Nanobody mutants against ribosomal protein S15

Target, 30S ribosomal protein S15 from Candidatus Collierbacteria (possibly one domain): MKNEREIIRARTLTEEREKACAACNLLQQAQHEVRLQLKQAMIDQDAEKITSLRLQLKKNRRGYTGLRHLNKVLFRLRQYI

Starting nanobody, numbered sequentially rather than by an antibody scheme: QVKLEESGGGLVQAGGSLRLSCAASGRTDSINAVGWFRQTPGKERELVAAIFFPTGGTHYADSVKGRFTISRDNAKSTVYLQMNSLKPEDTAVYYCAAYDEARNDVYWGPGTQVTVSS

Predicted complex (target, then binder):
Amino acid sequence: MKNEREIIRARTLTEEREKACAACNLLQQAQHEVRLQLKQAMIDQDAEKITSLRLQLKKNRRGYTGLRHLNKVLFRLRQYI
Amino acid sequence: QVKLEESGGGLVQAGGSLRLSCAASGRTDSINAVGWFRQTPGKERELVAAIFFPTGGTHYADSVKGRFTISRDNAKSTVYLQMNSLKPEDTAVYYCAAYDEARNDVYWGPGTQVTVSS
Repeated sequence: MKNEREIIRARTLTEEREKACAACNLLQQAQHEVRLQLKQAMIDQDAEKITSLRLQLKKNRRGYTGLRHLNKVLFRLRQYI
Repeated sequence: QVKLEESGGGLVQAGGSLRLSCAASGRTDSINAVGWFRQTPGKERELVAAIFFPTGGTHYADSVKGRFTISRDNAKSTVYLQMNSLKPEDTAVYYCAAYDEARNDVYWGPGTQVTVSS
């Protein structure tokens, strides 16, 4: 049977993974909002806004990828504890 | 370091209103998104509402659309959740989360309890 330290550690990793999953969800919604505004900026032919929103989308995708990889690492660590 | 603190939770009757605040302190200059999440025991945190600062865009879960409003104080690092027409199923611990784009980090508050009685 796991001792109390091991149970607390397992709970902590589970909580960190759940927080990382929630953080990925926040970034997914941010990406969605940027895509919607980019679509509208393209309809409006607003070149400055299109450029700005494309840069912002690239940053959001990069951030999401990093948090997604962290989530996968935390999931693996939990399986070995 | 960024510290988030929620306030405004409590006990309210169904049909009532509450306003939650998420105050941020520390190095907040690169925070560009804030979300409100809620959690009941045994379930994962559910995204309720989000605001993305670069665009002003907002998102709401279907279960709260038309009842909840997320907003931001332009003068301060504070984000609000106005919760109207509250229902017993809105009962949960509410958390704010802030995304720091420069550091690719997400910060969380300790949570505030909202209890809606019938």

Nothing here was measured; every structure and outcome was computed.

Mutant 1. Relative to the starting design, G35P with G57P was predicted to bind far worse. Binder Gly35 (CDR1) had grazed target Leu26, and Gly57 (CDR2) had grazed target Glu33 and Gln37. The mutant could not be placed reliably on the target. Proline restricts the backbone where glycine frees it, so either replacement may have distorted the binding surface.

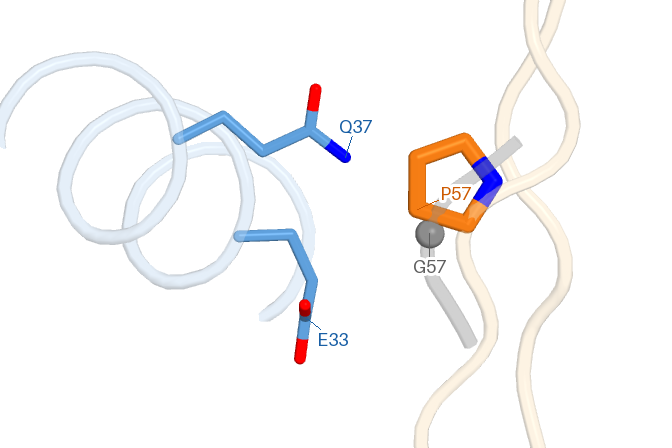
G57P overlaid on the earlier pose with target Glu33 and Gln37 (old side chain gray, new orange, target residues blue). Throughout, dashed lines are the polar contacts of just the one model drawn; the discussion ignores those that don't recur across predictions.

Mutant 2. Against the starting design, still the incumbent, N32L with V34I likely lost heavily on binding. These binder CDR1 residues had made only marginal contact, Asn32 with target Gln56 and Val34 with target Leu26. No dependable complex emerged, and such slight contacts did not explain the loss.

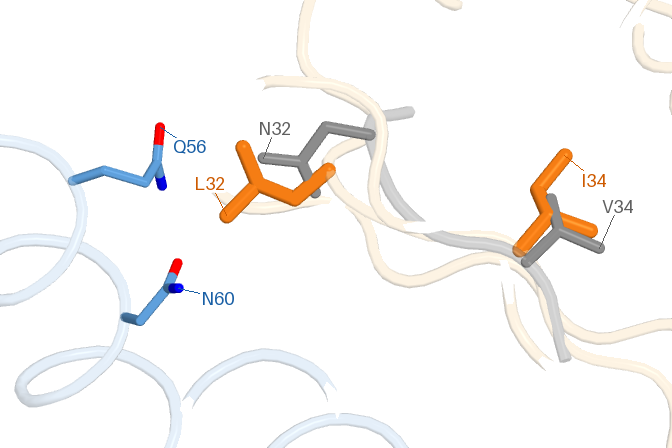
N32L and V34I with target Gln56 and Asn60.

Mutant 3. When G57Y and Y99V were introduced, the predicted complex was much weaker, its geometry uncertain. Binder Tyr99 (CDR3) had rested against target Leu27, which a short valine might not reach. A bulky ring at binder position 57, beside target Glu33 and Gln37, was an equally plausible cause.

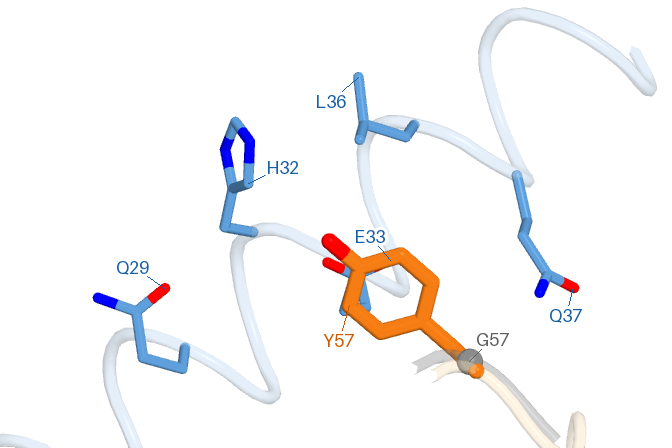
G57Y overlaid on the earlier pose with target Glu33, Leu36 and Gln37.

Mutant 4. For Y99H with V106L, the computed verdict was a gain. In the binder's CDR3, His99 kept the tyrosine's contact with target Leu27. Val106 had met only target Ala23, whereas Leu106 also reached Lys19 and Ala22. Binder Asn104 gained contact with target Leu67, while framework Arg45 lost target Lys19. A longer hydrophobic side chain plausibly covered the alanine-rich helix surface better, though neither replacement was tested alone. Both were carried forward.

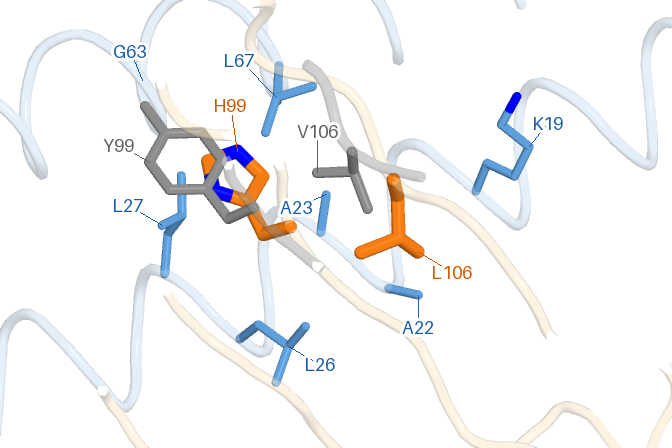
Y99H and V106L with target Lys19, Ala22, Ala23 and Leu27.

Mutant 5. The G57S and L106V mutant, modelled with the target, seemed a much weaker binder than the incumbent and had no reliable placement. Binder Leu106 had spanned target Lys19, Ala22 and Ala23. Valine there had been compatible with the starting complex, which cast suspicion on the loss of binder Gly57 without proving it responsible.

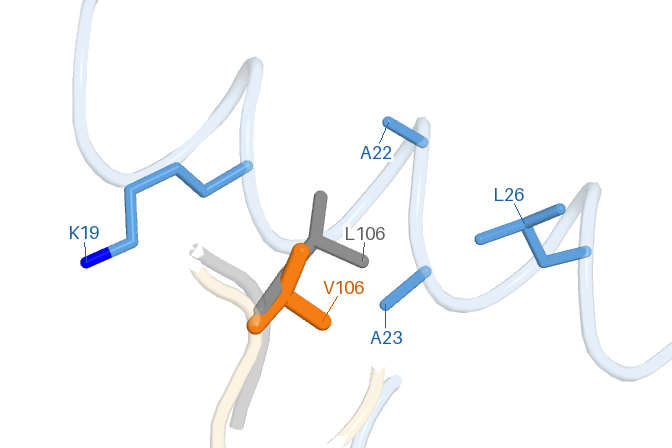
L106V overlaid on the earlier pose with target Lys19, Ala22 and Ala23.

Mutant 6. Relative to the incumbent, F52V with L106F probably bound far worse. Binder Phe52 (CDR2) had lain across target Ala30, Val34, Gln56 and Asn60, a broad area that valine could hardly cover. A rigid ring at binder position 106 may also have fitted poorly against the target helix. The model offered no trustworthy arrangement to separate these possibilities.

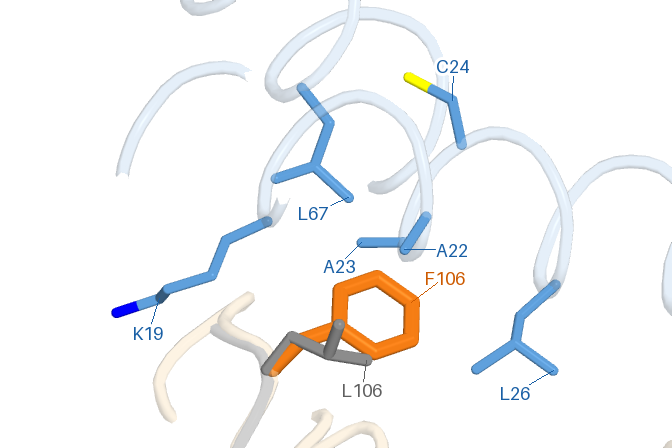
L106F overlaid on the earlier pose with target Ala22, Ala23 and Leu26.

Mutant 7. Against the incumbent, H99G with L106W likely lost by a wide margin, and the binding mode was unresolved. Glycine removed the binder side chain that had met target Leu27, while tryptophan added considerable bulk opposite target Ala22 and Ala23. A gap at one site or crowding at the other could have been responsible.

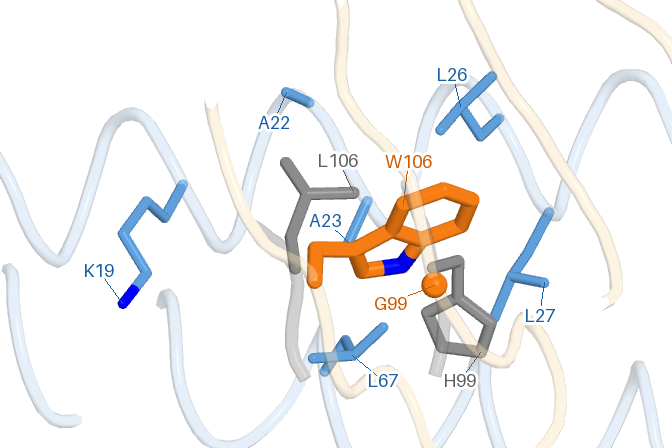
L106W and H99G overlaid on the earlier pose with target Ala22, Ala23 and Leu27.

Mutant 8. When G57E and L106I were introduced, the predicted complex was much weaker and could not be positioned with confidence. Glutamate at binder position 57 would have brought negative charge near target Glu33. Isoleucine at 106 kept leucine's size but branched closer to the backbone, perhaps spoiling the fit against target Ala22 and Ala23.

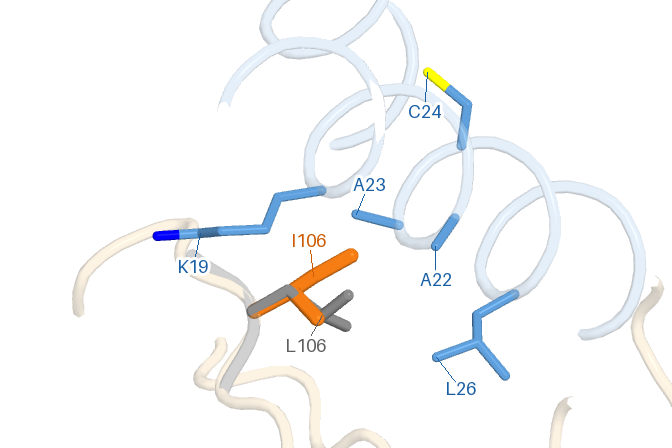
L106I overlaid on the earlier pose with target Lys19, Ala22 and Ala23.

Mutant 9. For A97G with D105T, the computed verdict was a gain. In the binder's CDR3, position 97 only brushed target Leu26 before and after. Asp105 had formed a salt bridge with target Lys19, which Thr105 merely grazed. The contacts did not explain the improvement, but the salt bridge was apparently dispensable. Both replacements joined the incumbent.

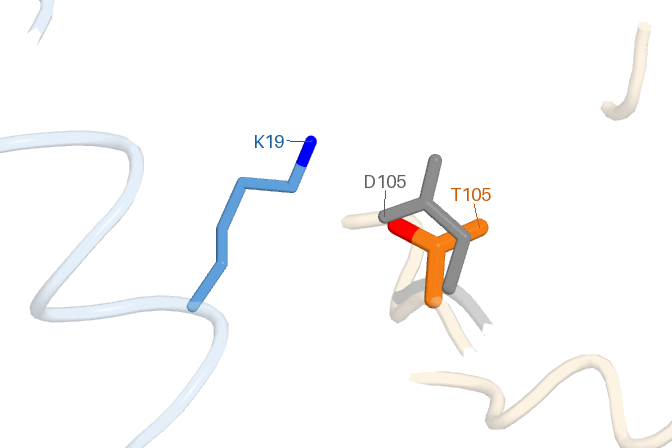
D105T with target Lys19.

Mutant 10. The G35K and N104G mutant, as modelled, seemed a much weaker binder, with no settled position on the target. Binder Asn104 had hydrogen-bonded to the backbone of target Gly63 and nestled against Gly63 and Leu67; glycine had no side chain to do either. Lysine at binder position 35 would also have put a long, charged group near hydrophobic target Leu26.

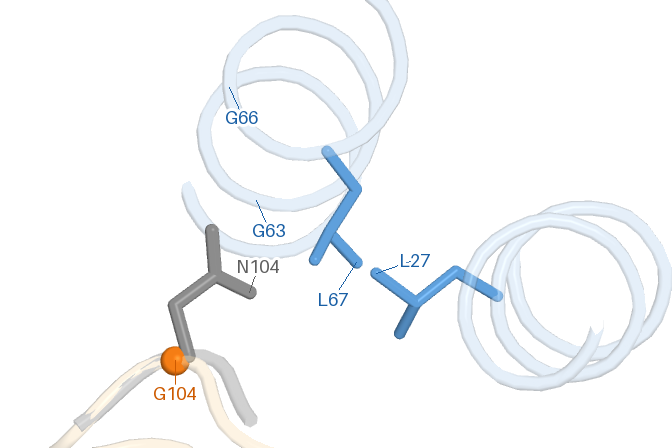
N104G overlaid on the earlier pose with target Gly63 and Leu67.

Mutant 11. Relative to the incumbent, A33R with G57S probably bound far worse, yielding no credible complex. Binder Ala33 (CDR1) had made no consistent target contact, but arginine might not have fitted there. Every mutant lacking binder Gly57 had fared badly, suggesting a need for glycine's backbone freedom, although each had carried a second replacement.

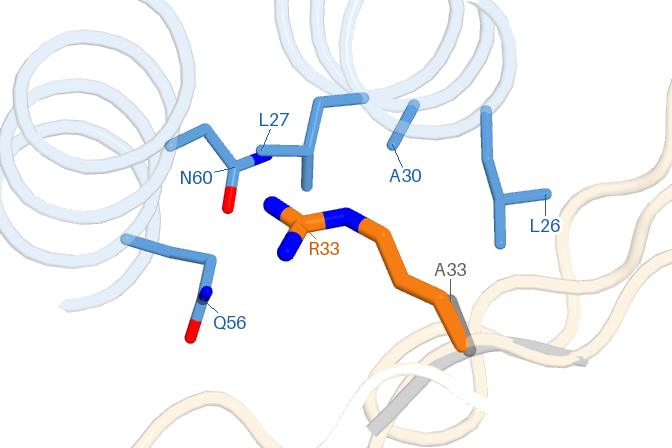
A33R overlaid on the earlier pose with target Leu26, Ala30 and Asn60.

Mutant 12. Against the incumbent, T55Y with T105E likely tied on binding. Binder Thr55 (CDR2) had hydrogen-bonded to target Glu33 and touched Gln37; Tyr55 instead hydrogen-bonded to target Ser52 and leaned against Ser52 and Leu53. Binder Glu105 made no steady contact, and Pro54 lost target Gln56. The new contacts seemed to offset the old, and neither replacement was kept.

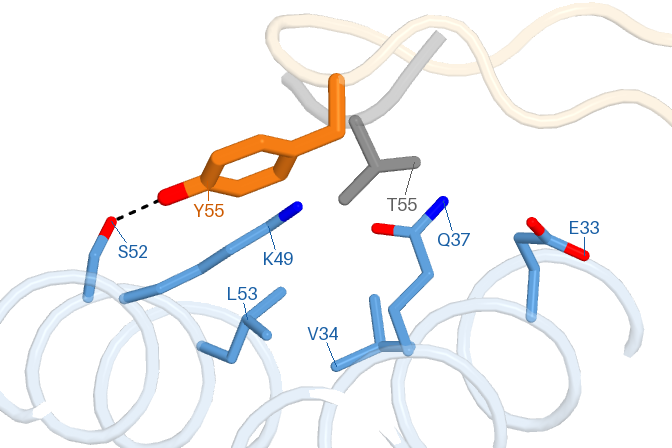
T55Y with target Glu33, Gln37, Ser52 and Leu53.

Mutant 13. When P54S was introduced, the predicted complex was tighter. Binder Pro54 (CDR2) had only rested against target Gln56, whereas Ser54 kept that contact and added a hydrogen bond. This replacement stood alone, so the gain was its own, probably because a small polar residue could pair with the glutamine amide. Ser54 was carried forward.

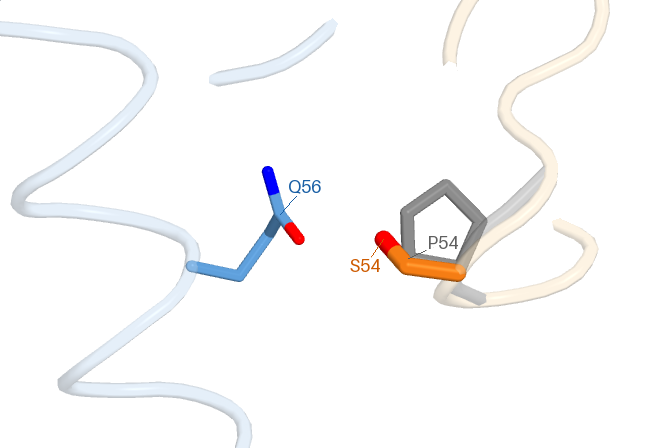
P54S with target Gln56.

Mutant 14. For F52L with T105I, the computed verdict was a large loss, with no reliable binding geometry. In the incumbent, binder Phe52 had covered target Gln29, Ala30 and Glu33, while Thr105 had only skimmed target Lys19. Since position 105 had accommodated aspartate, threonine and glutamate, losing the flat ring was the likelier cause, though this was not isolated.

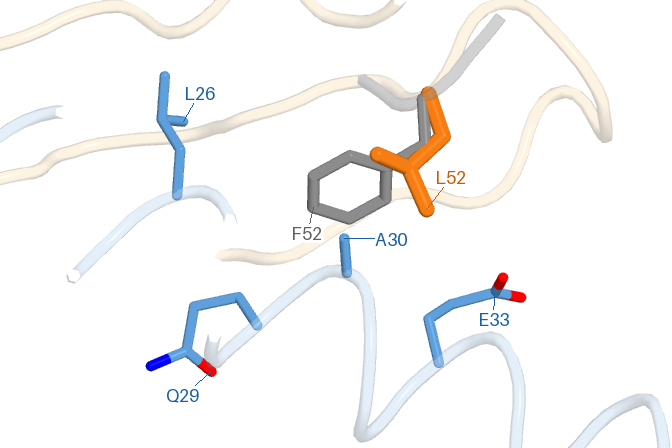
F52L overlaid on the earlier pose with target Gln29, Ala30 and Glu33.

Mutant 15. The H99E mutant, modelled with the target, seemed a much weaker binder and found no convincing placement. Binder His99 had sat against target Leu27. This single replacement suggested that a carboxylate, costly to strip of water, could not substitute for a ring beside that hydrophobic residue.

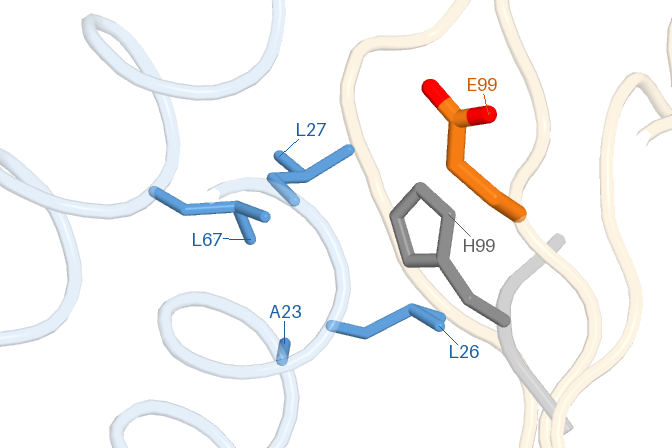
H99E with target Ala23, Leu26, Leu27 and Leu67.

Mutant 16. Relative to the incumbent, N32S with H99Y probably bound about the same. Binder Ser32 lost the asparagine's faint contacts with target Gln56 and Asn60, while Tyr99 kept target Leu27 and added Ala23. Either ring therefore seemed acceptable at 99, hinting that Leu106 had supplied the gain in mutant 4. The incumbent was retained.

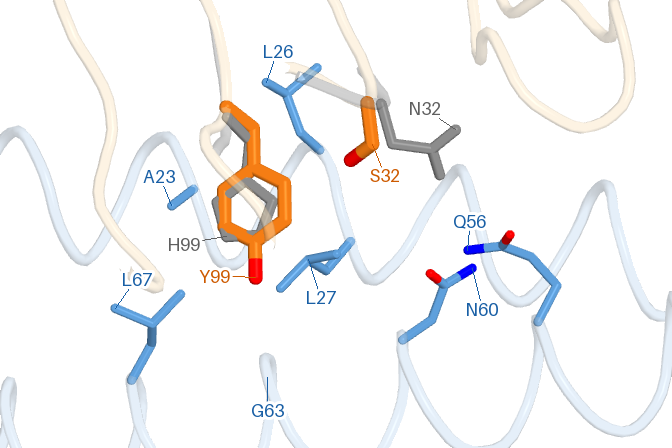
H99Y and N32S with target Ala23, Leu27, Gln56 and Asn60.

Mutant 17. Against the incumbent, G35S with H59Q likely lost heavily, leaving the complex ill defined. Binder His59 (CDR2) had both hydrogen-bonded to and lain against target Gln29, a fit that flexible glutamine might not reproduce. Alternatively, even serine may have been too large at binder position 35, near target Leu26, where mutants with proline and lysine had also fared badly.

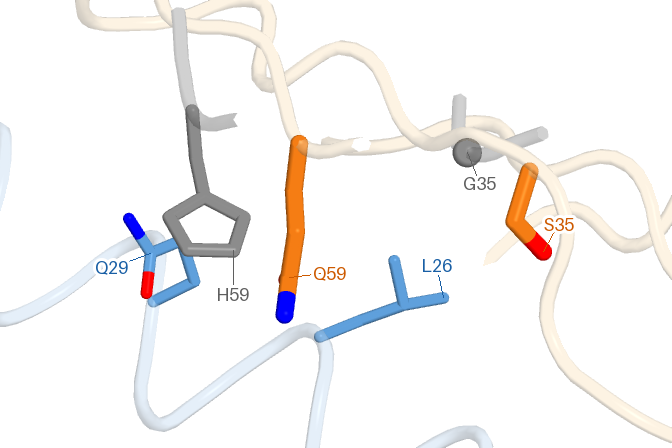
H59Q and G35S with target Leu26 and Gln29.

Mutant 18. When T55L and N104W were introduced, the predicted complex was much weaker. Binder Leu55 kept the backbone hydrogen bond to target Gln37 and added contacts with Glu33 and Val34. Binder Trp104 still touched target Gly63 but lost the hydrogen bond to its backbone and the contact with Leu67. Binder Ser54 also lost its hydrogen bond to target Gln56. The added hydrophobic bulk apparently did not repay these losses.

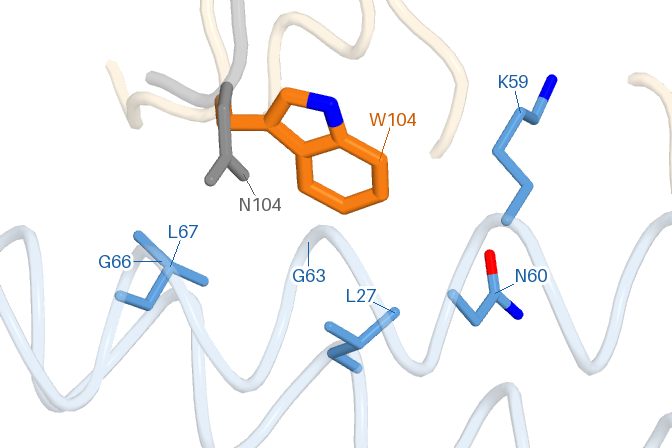
N104W with target Gly63, Gly66 and Leu67.

The best design was mutant 13, carrying P54S, A97G, Y99H, D105T and V106L. It was predicted to bind far better than the start, with a confidently modelled interface.

Final sequence: QVKLEESGGGLVQAGGSLRLSCAASGRTDSINAVGWFRQTPGKERELVAAIFFSTGGTHYADSVKGRFTISRDNAKSTVYLQMNSLKPEDTAVYYCGAHDEARNTLYWGPGTQVTVSS

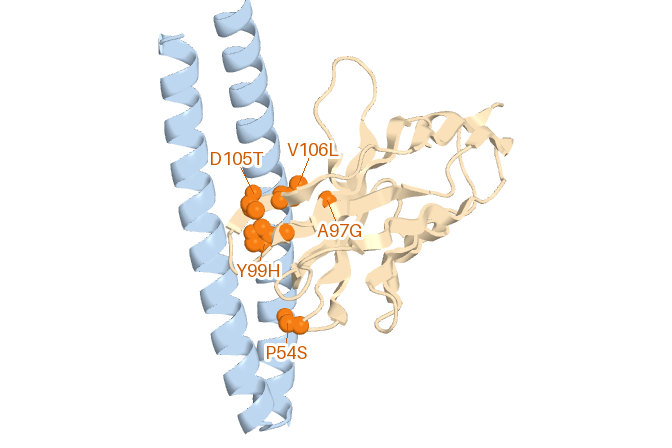
The whole final complex, with the target pale blue, the binder pale orange and side chains differing from the start as orange spheres.

The predictions favored a binder that covered the target's helical hydrophobic patch. That meant leucine at binder position 106 against target Ala22 and Ala23, histidine or tyrosine at 99 against Leu27, and phenylalanine at 52 over Gln29, Ala30 and Glu33. Binder framework residues Phe37, Leu47 and Trp108, never varied, added cover between target Lys19 and Leu26.

Around this patch, the models favored well-placed hydrogen bonds: binder Ser54 and Glu101 to target Gln56, His59 to Gln29, the backbone of residue 55 to Gln37, and Asn104 to the backbone of Gly63. A salt bridge from binder position 105 to target Lys19 appeared unnecessary.

The clearest thing to avoid was a negative charge at binder position 99. On the weaker evidence of paired replacements, the predictions also disfavored replacing binder Gly35, Gly57, His59 or Asn104, removing the ring at 52 or 99, and exchanging Leu106 for an aromatic or beta-branched residue.